Biochemist: The target is a 3-hydroxyisobutyrate dehydrogenase-like NAD-binding domain-containing protein from leotiomyceta.

Target sequence: MGRKILRVGPEPYQVLLLKTTSNFLMAGLMELVAEAHVLAEKTGLGSAPLEELLKENFGPVIYTDSIRMTTGVYAPPIGEKPWSEVGLAIKDVGHDVEMAEQCGCSLPAGELALRHLKQAKLWGDKEGRSLDSTSVYGIVREEAGLDFETDLVKEKCRSRKD

Starting binder: SNERVSPEFLQEILEELERMMDEMGVPSQGKEVFLAIVERAKTSDDLEEAIEIGASETIENEEYAEEILRVLLAKVRRNAAAN

Backbone model:
Amino acid sequence: MGRKILRVGPEPYQVLLLKTTSNFLMAGLMELVAEAHVLAEKTGLGSAPLEELLKENFGPVIYTDSIRMTTGVYAPPIGEKPWSEVGLAIKDVGHDVEMAEQCGCSLPAGELALRHLKQAKLWGDKEGRSLDSTSVYGIVREEAGLDFETDLVKEKCRSRKD
Amino acid sequence: SNERVSPEFLQEILEELERMMDEMGVPSQGKEVFLAIVERAKTSDDLEEAIEIGASETIENEEYAEEILRVLLAKVRRNAAAN
Repeated sequence: MGRKILRVGPEPYQVLLLKTTSNFLMAGLMELVAEAHVLAEKTGLGSAPLEELLKENFGPVIYTDSIRMTTGVYAPPIGEKPWSEVGLAIKDVGHDVEMAEQCGCSLPAGELALRHLKQAKLWGDKEGRSLDSTSVYGIVREEAGLDFETDLVKEKCRSRKD
Repeated sequence: SNERVSPEFLQEILEELERMMDEMGVPSQGKEVFLAIVERAKTSDDLEEAIEIGASETIENEEYAEEILRVLLAKVRRNAAAN
């Protein structure tokens, strides 16, 4: 790796590789935030104190992932479009896992996130709903014996505006 | 050293933010996230940080994000200076 490559910026293929790697990292962060919220619920800590900690100590990306989960943005009511449709995340993370395999490495965290994204897509398809990429939260909830939908999401679905 | 934001001023900021996002065509889920981030602020410093986080994380159009920051941070800073 030459010093002049670093000084003139990345080649086009390096830009693509960086974006691809970022997509994997985003999905892994969503998985971790989802698991943290489930742990907070199961231990009795609750989502609010955890989310405040995430804001103060983990930065805006993790905090925003948390907000997308705790406000119910992860699972919009039937007929509403998600901010970032889960299928797009499946495509992006699937590319990361495939690229890692071709390069001779593995992304166990990405494979876990990808499995949960696919399960969330399936859940949404069965319900006729288009879910957000943070809908991994619903799957992690179910794996812990909680409902896919939080009480807030259930209320939003009952109160849906016509 | 950080003064609490009055409920009335917070509501003013939330209403202006929502109006701006409506004019900009921000999708409803993005509006919900941004409003939720701002709604949680308790002090002027919290409110500035919330506006910065929301603009950076939820507004994809860079010019729109910059306009939101310019308008709302000016209001928050004027309010803090008046108290």

Structural biologist: All structures and binding outcomes here are computed, and none comes from an assay.

Biochemist: Does I37V, in the binder's second helix, make it a better binder?

Structural biologist: No, it's predicted to be no different. Valine rests against the target's Tyr63 and Ile67 just as isoleucine does, so the missing carbon seems to matter little. The starting design remains the current lead.

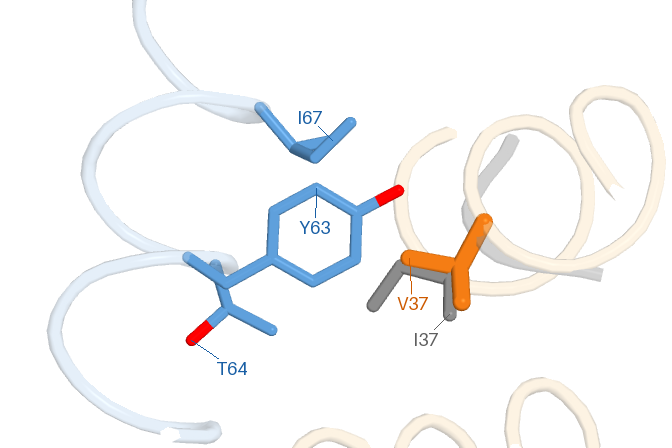
I37V beside target Tyr63, Thr64 and Ile67, with the old side chain gray, the new one orange and target residues blue. Dashes in these pictures mark polar contacts in a single prediction; the description keeps to bonds found in a majority of the models.

Biochemist: Is complex formation favoured or disfavoured by I37M?

Structural biologist: Favoured, in the prediction. Methionine keeps both contacts and also reaches the target's Thr64. Its longer, flexible chain probably fits this largely hydrophobic helix face more fully. This mutant becomes the current lead.

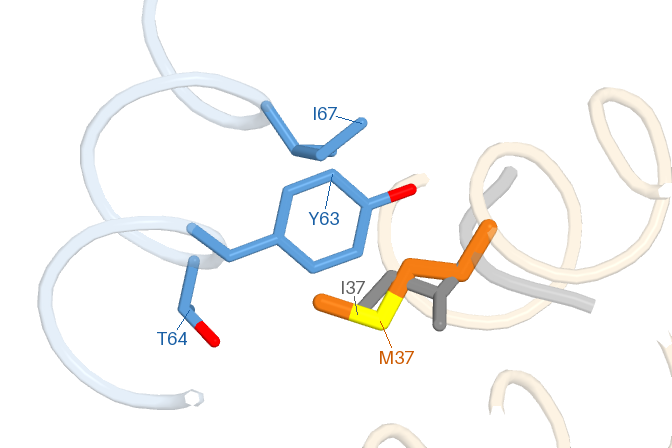
I37M with target Tyr63, Thr64 and Ile67.

Biochemist: Is M37F likely to make the binder stickier?

Structural biologist: No, likely far less sticky. Phenylalanine touches the same three target residues, but in the binder's third helix, Ile53 loses target Tyr63 and Glu57 loses target Pro60. The rigid ring may wedge that helix away. Met37 stays.

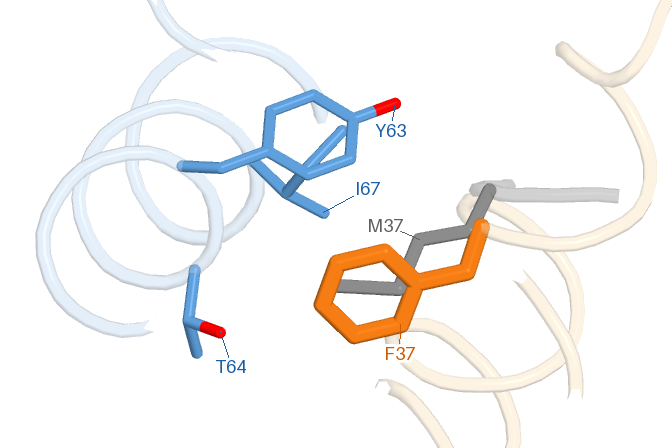
M37F with target Tyr63, Thr64 and Ile67.

Biochemist: Is E57R, in the third helix, an upgrade over the current lead?

Structural biologist: No, it's a predicted sideways move. Glutamate lies against the target's Pro60 and Thr64, while arginine lies against Pro60 and Val61. Neither forms a salt bridge, which may be why reversing the charge matters so little. The substitution is dropped.

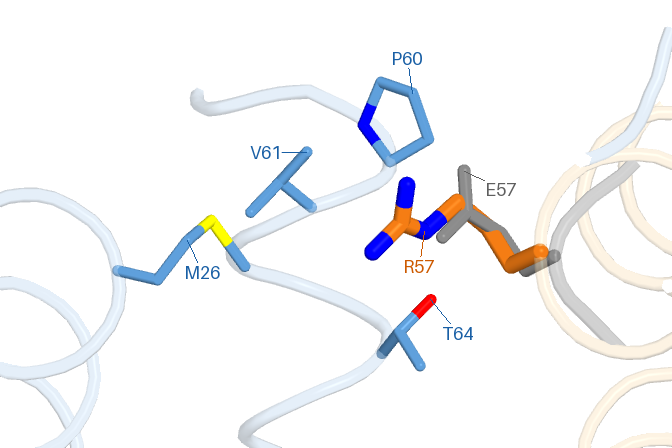
E57R with target Met26, Pro60, Val61 and Thr64.

Biochemist: Does A50G+E57M improve the binder?

Structural biologist: Yes, it's predicted to. Met57 covers the target's Pro60, Val61 and Thr64 together, and an uncharged chain plausibly suits that mostly nonpolar patch. Binder Glu49 also gains a contact with target Lys55. Position 50 makes no lasting target contact as alanine or glycine, but the substitutions arrive together, so neither gets sole credit. Both enter the current lead.

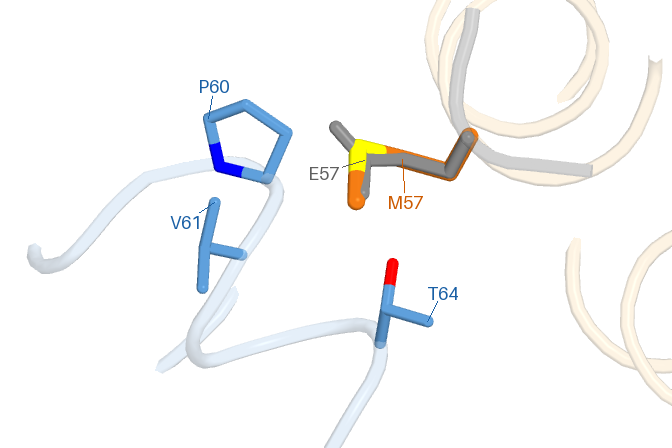
E57M with target Pro60, Val61 and Thr64.

Biochemist: Does V33L+M57E favour or disfavour the complex?

Structural biologist: It strongly disfavours it, as modelled. Val33, in the second helix, sits against the target's Ile67, Val73 and Trp83. Leucine keeps those and adds Arg68, yet binder Gln29 loses target Pro76 and Pro82, and binder Met37 loses target Tyr63. Glu57 also gives up target Val61. Leucine may be crowding its neighbours, though the blame can't be divided. Neither substitution is kept.

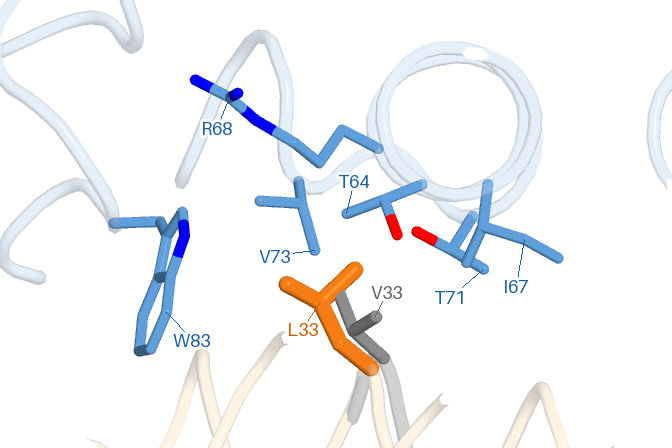
V33L with target Thr64, Ile67, Arg68, Thr71, Val73 and Trp83.

Biochemist: Is Q29W likely to make it stickier?

Structural biologist: No, likely about the same. Gln29, in the second helix, hydrogen-bonds to the target's Glu80 and touches its loop residues Val73, Pro76, Pro82 and Trp83. Tryptophan keeps only the last two. Binder Val33 also loses target Val73, and binder Glu32 nears the like-charged target Glu80. Perhaps the broad ring compensates through its own packing. Gln29 stays.

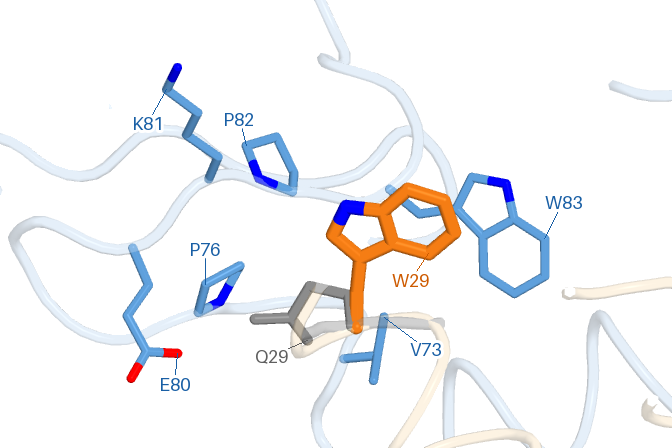
Q29W with target Val73, Pro76, Glu80, Lys81, Pro82 and Trp83.

Biochemist: Is A36L+E49Y an upgrade?

Structural biologist: No, it's a large predicted downgrade. In the current lead, Ala36 of the second helix only grazes the target's Ile67 and Thr71, while Glu49 of the third lies against target Lys55, near Glu56. The mutant can't be placed on the target reliably, so there are no new contacts to explain the result. Both substitutions add bulk, and both are discarded.

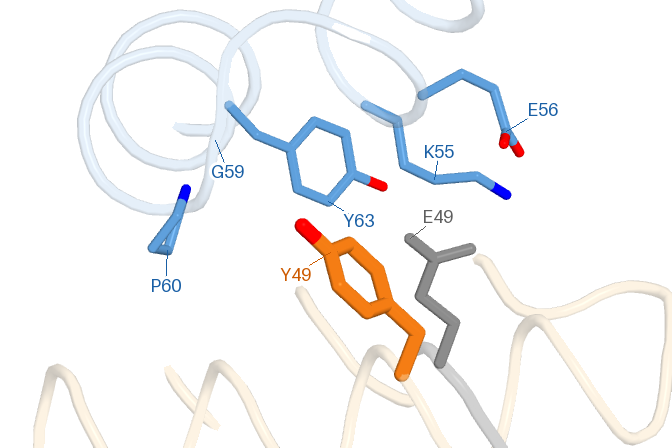
E49Y with target Lys55, Glu56, Gly59, Pro60 and Tyr63.

Biochemist: Does E49D make a better binder?

Structural biologist: No, the prediction is essentially unchanged. Aspartate trades packing against the target's Lys55 for a salt bridge with it, but remains near the negative Glu56. With both charges close by, the net gain may be negligible. Glu49 stays.

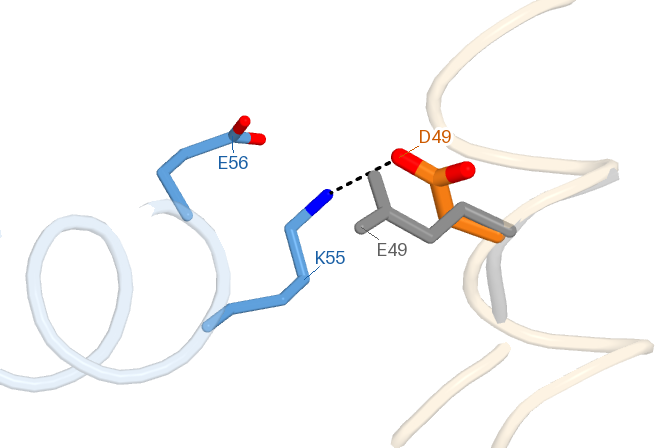
E49D with target Lys55 and Glu56.

Biochemist: Is complex formation helped or hindered by M37N?

Structural biologist: Greatly hindered, by the prediction. The short, polar asparagine hardly reaches the target's Tyr63, Thr64 and Ile67, which methionine covers. Binder Val33 and Arg40 both lose target Ile67, and binder Asp46 loses its salt bridge to target Lys55. Nonpolar packing here seems to seat the surrounding interface too, and Met37 is retained.

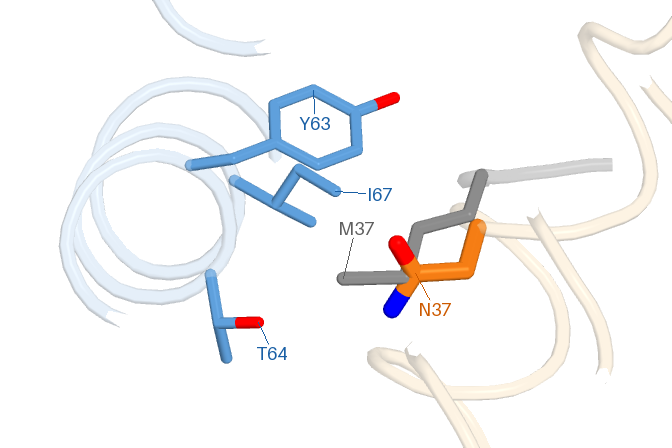
M37N with target Tyr63, Thr64 and Ile67.

Biochemist: Would E32A, in the second helix, make the binder stickier?

Structural biologist: No, it's likely unchanged. Glutamate leans on the target's Val73 and forms a salt bridge with Lys156, whereas alanine merely brushes Val73. That ion pair apparently adds little, perhaps because water competes for both charges. The current lead keeps Glu32.

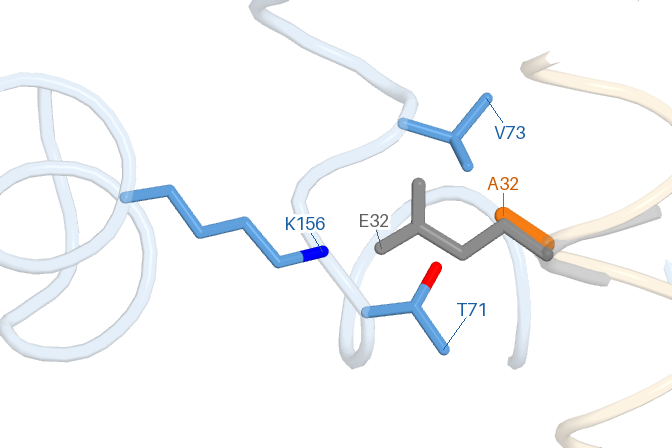
E32A with target Thr71, Val73 and Lys156.

Biochemist: Is E49Q an upgrade over the current lead?

Structural biologist: No, it's computed to be a sideways move. Glutamine still touches the target's Lys55 and removes the like-charge pairing with Glu56. Since glutamate, aspartate and glutamine fare alike, charge here seems unimportant. The current lead is unchanged.

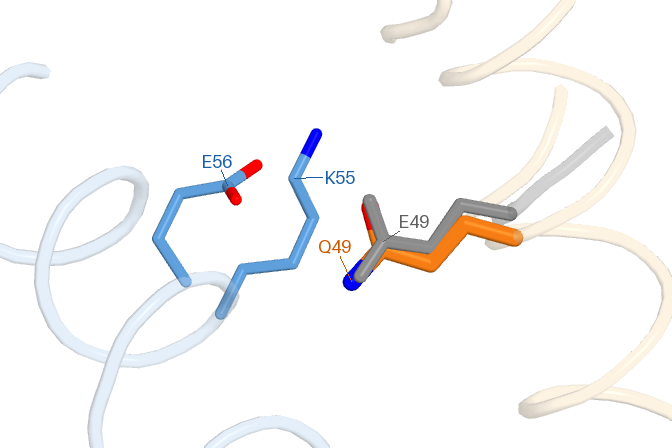
E49Q with target Lys55 and Glu56.

Biochemist: Does R40L, in the second helix, improve binding?

Structural biologist: No, predicted binding is far worse. Arginine forms a salt bridge with the target's Glu51, hydrogen-bonds to Thr70 and lays its chain on Ile67. Leucine can make neither polar bond and only skims Glu51, Tyr63 and Ile67. Binder Glu49 also loses target Lys55. This spot seems to need arginine's reach and polar tip, so Arg40 stays.

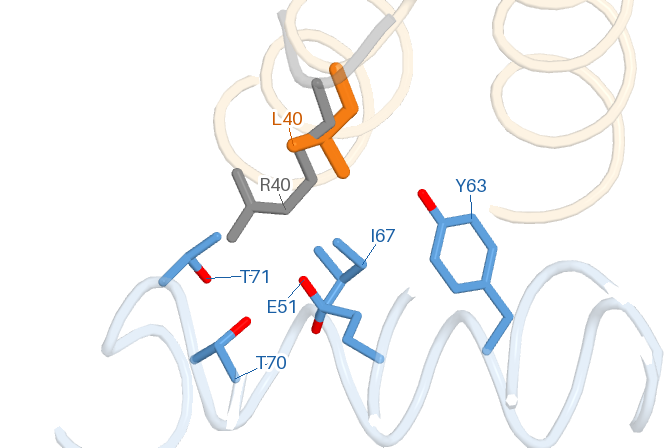
R40L with target Glu51, Tyr63, Ile67, Thr70 and Thr71.

Biochemist: Is the complex favoured or disfavoured by E49Y+M57Y?

Structural biologist: Disfavoured, as modelled. Tyr49 still touches the target's Lys55, and Tyr57 keeps methionine's contacts with target Pro60, Val61 and Thr64. Between them, though, binder Ile53 loses target Tyr63. One or both rings may shift the third helix, and neither is carried forward.

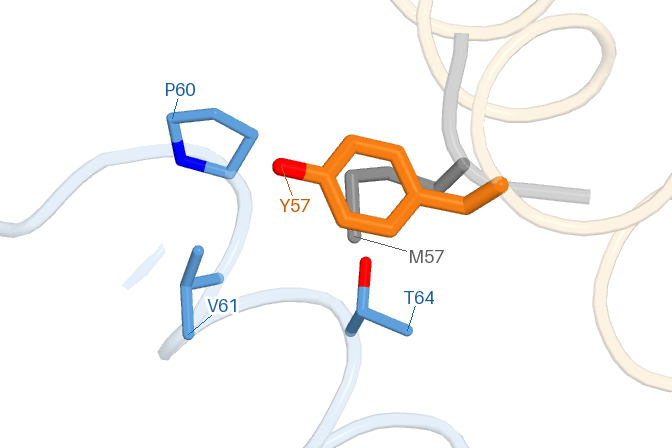
M57Y with target Pro60, Val61 and Thr64.

Biochemist: Is V33P+M37I likely to make the binder stickier?

Structural biologist: No, likely much less sticky. Pro33 keeps the target's Val73 but loses Ile67 and Trp83, and Ile37 gives up target Thr64. Proline can distort a helix, and isoleucine undoes an earlier gain, so both may contribute. Val33 and Met37 stay.

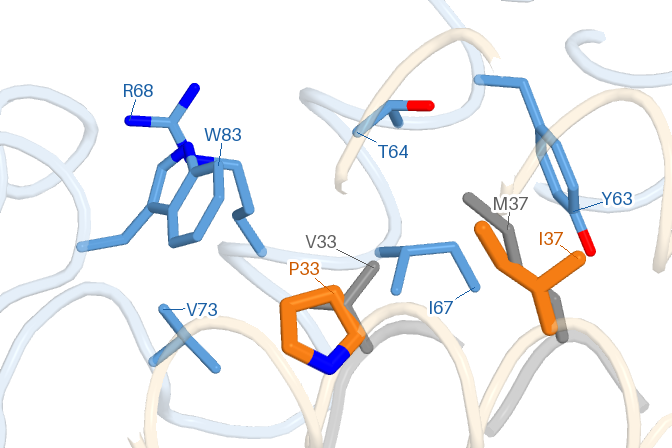
V33P+M37I with target Tyr63, Thr64, Ile67, Arg68, Val73 and Trp83.

Biochemist: Is Q29L an upgrade?

Structural biologist: No, it's a predicted downgrade. Leucine touches the target's Val73 and Pro82 but loses Pro76, Trp83 and the hydrogen bond to Glu80. Binder Val33 also loses target Val73. Tryptophan lacks that bond too and holds level, so losing Trp83 may be the more telling change. Gln29 is kept.

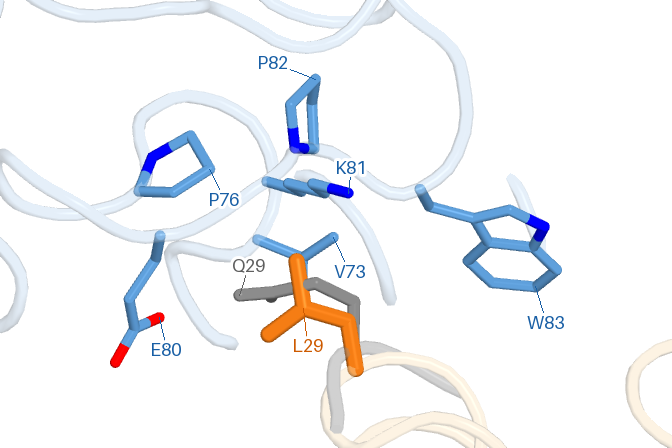
Q29L with target Val73, Pro76, Glu80, Lys81, Pro82 and Trp83.

Biochemist: Does G30Q, in the second helix, make a better binder?

Structural biologist: Yes, it's predicted to. Glycine has no stable target contact, while glutamine lies against the target's Trp83. Binder Gln29 also gains a hydrogen bond to the backbone of target Lys81. The added packing probably helps, and replacing glycine may steady the helix. This mutant becomes the current lead.

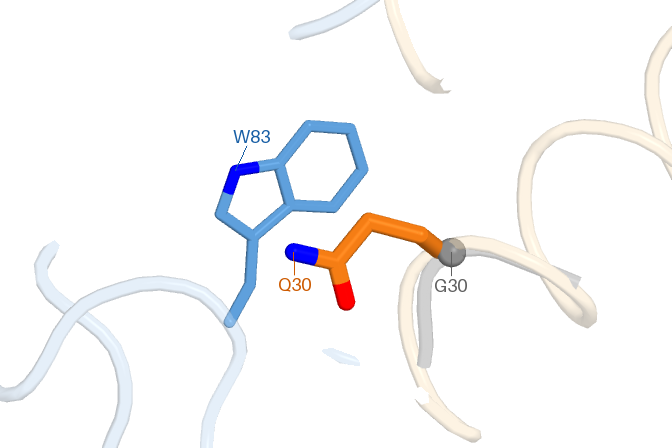
G30Q with target Trp83.

Biochemist: Which design is best overall?

Structural biologist: That one, carrying G30Q+I37M+A50G+E57M. It's predicted to bind far better than the starting design, with a confidently modelled interface.

Final binder: SNERVSPEFLQEILEELERMMDEMGVPSQQKEVFLAMVERAKTSDDLEEGIEIGASMTIENEEYAEEILRVLLAKVRRNAAAN

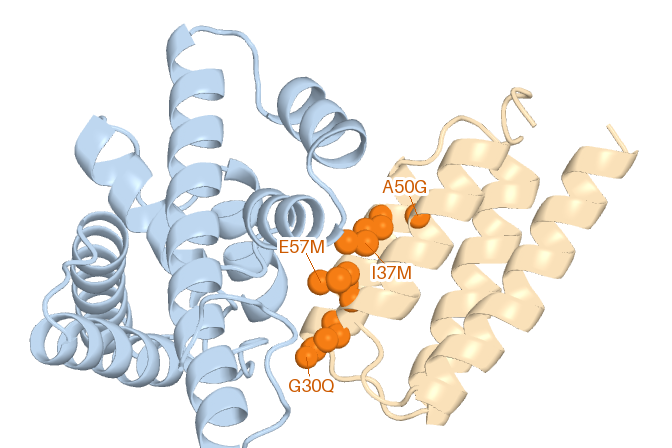
The whole final complex, with the target pale blue, the binder pale orange and side chains that differ from the start as orange spheres.

Biochemist: What does this target want from a binder?

Structural biologist: The predictions favour flexible, nonpolar side chains along the target's helix from Pro60 to Ile67. Binder Met37 covers Tyr63, Thr64 and Ile67, supported by Ile53 on Pro60 and Tyr63. Binder Met57 covers Pro60, Val61 and Thr64, though its gain comes paired with Gly50. Binder Arg40 supplies a long, positive side chain for target Glu51 and Thr70.

At the target's loop, they favour packing around Trp83 by the binder's Gln29, Gln30, compact Val33 and Thr58, with Gln29 also making hydrogen bonds. The charges at binder positions 32 and 49 appear dispensable.

They argue against phenylalanine or asparagine at binder position 37 and leucine at 29 or 40. Leucine or proline at 33, leucine at 36 and tyrosine at 49 or 57 also look risky, although each appears only in double mutants. A larger side chain can keep its own contacts and still cost its neighbours theirs.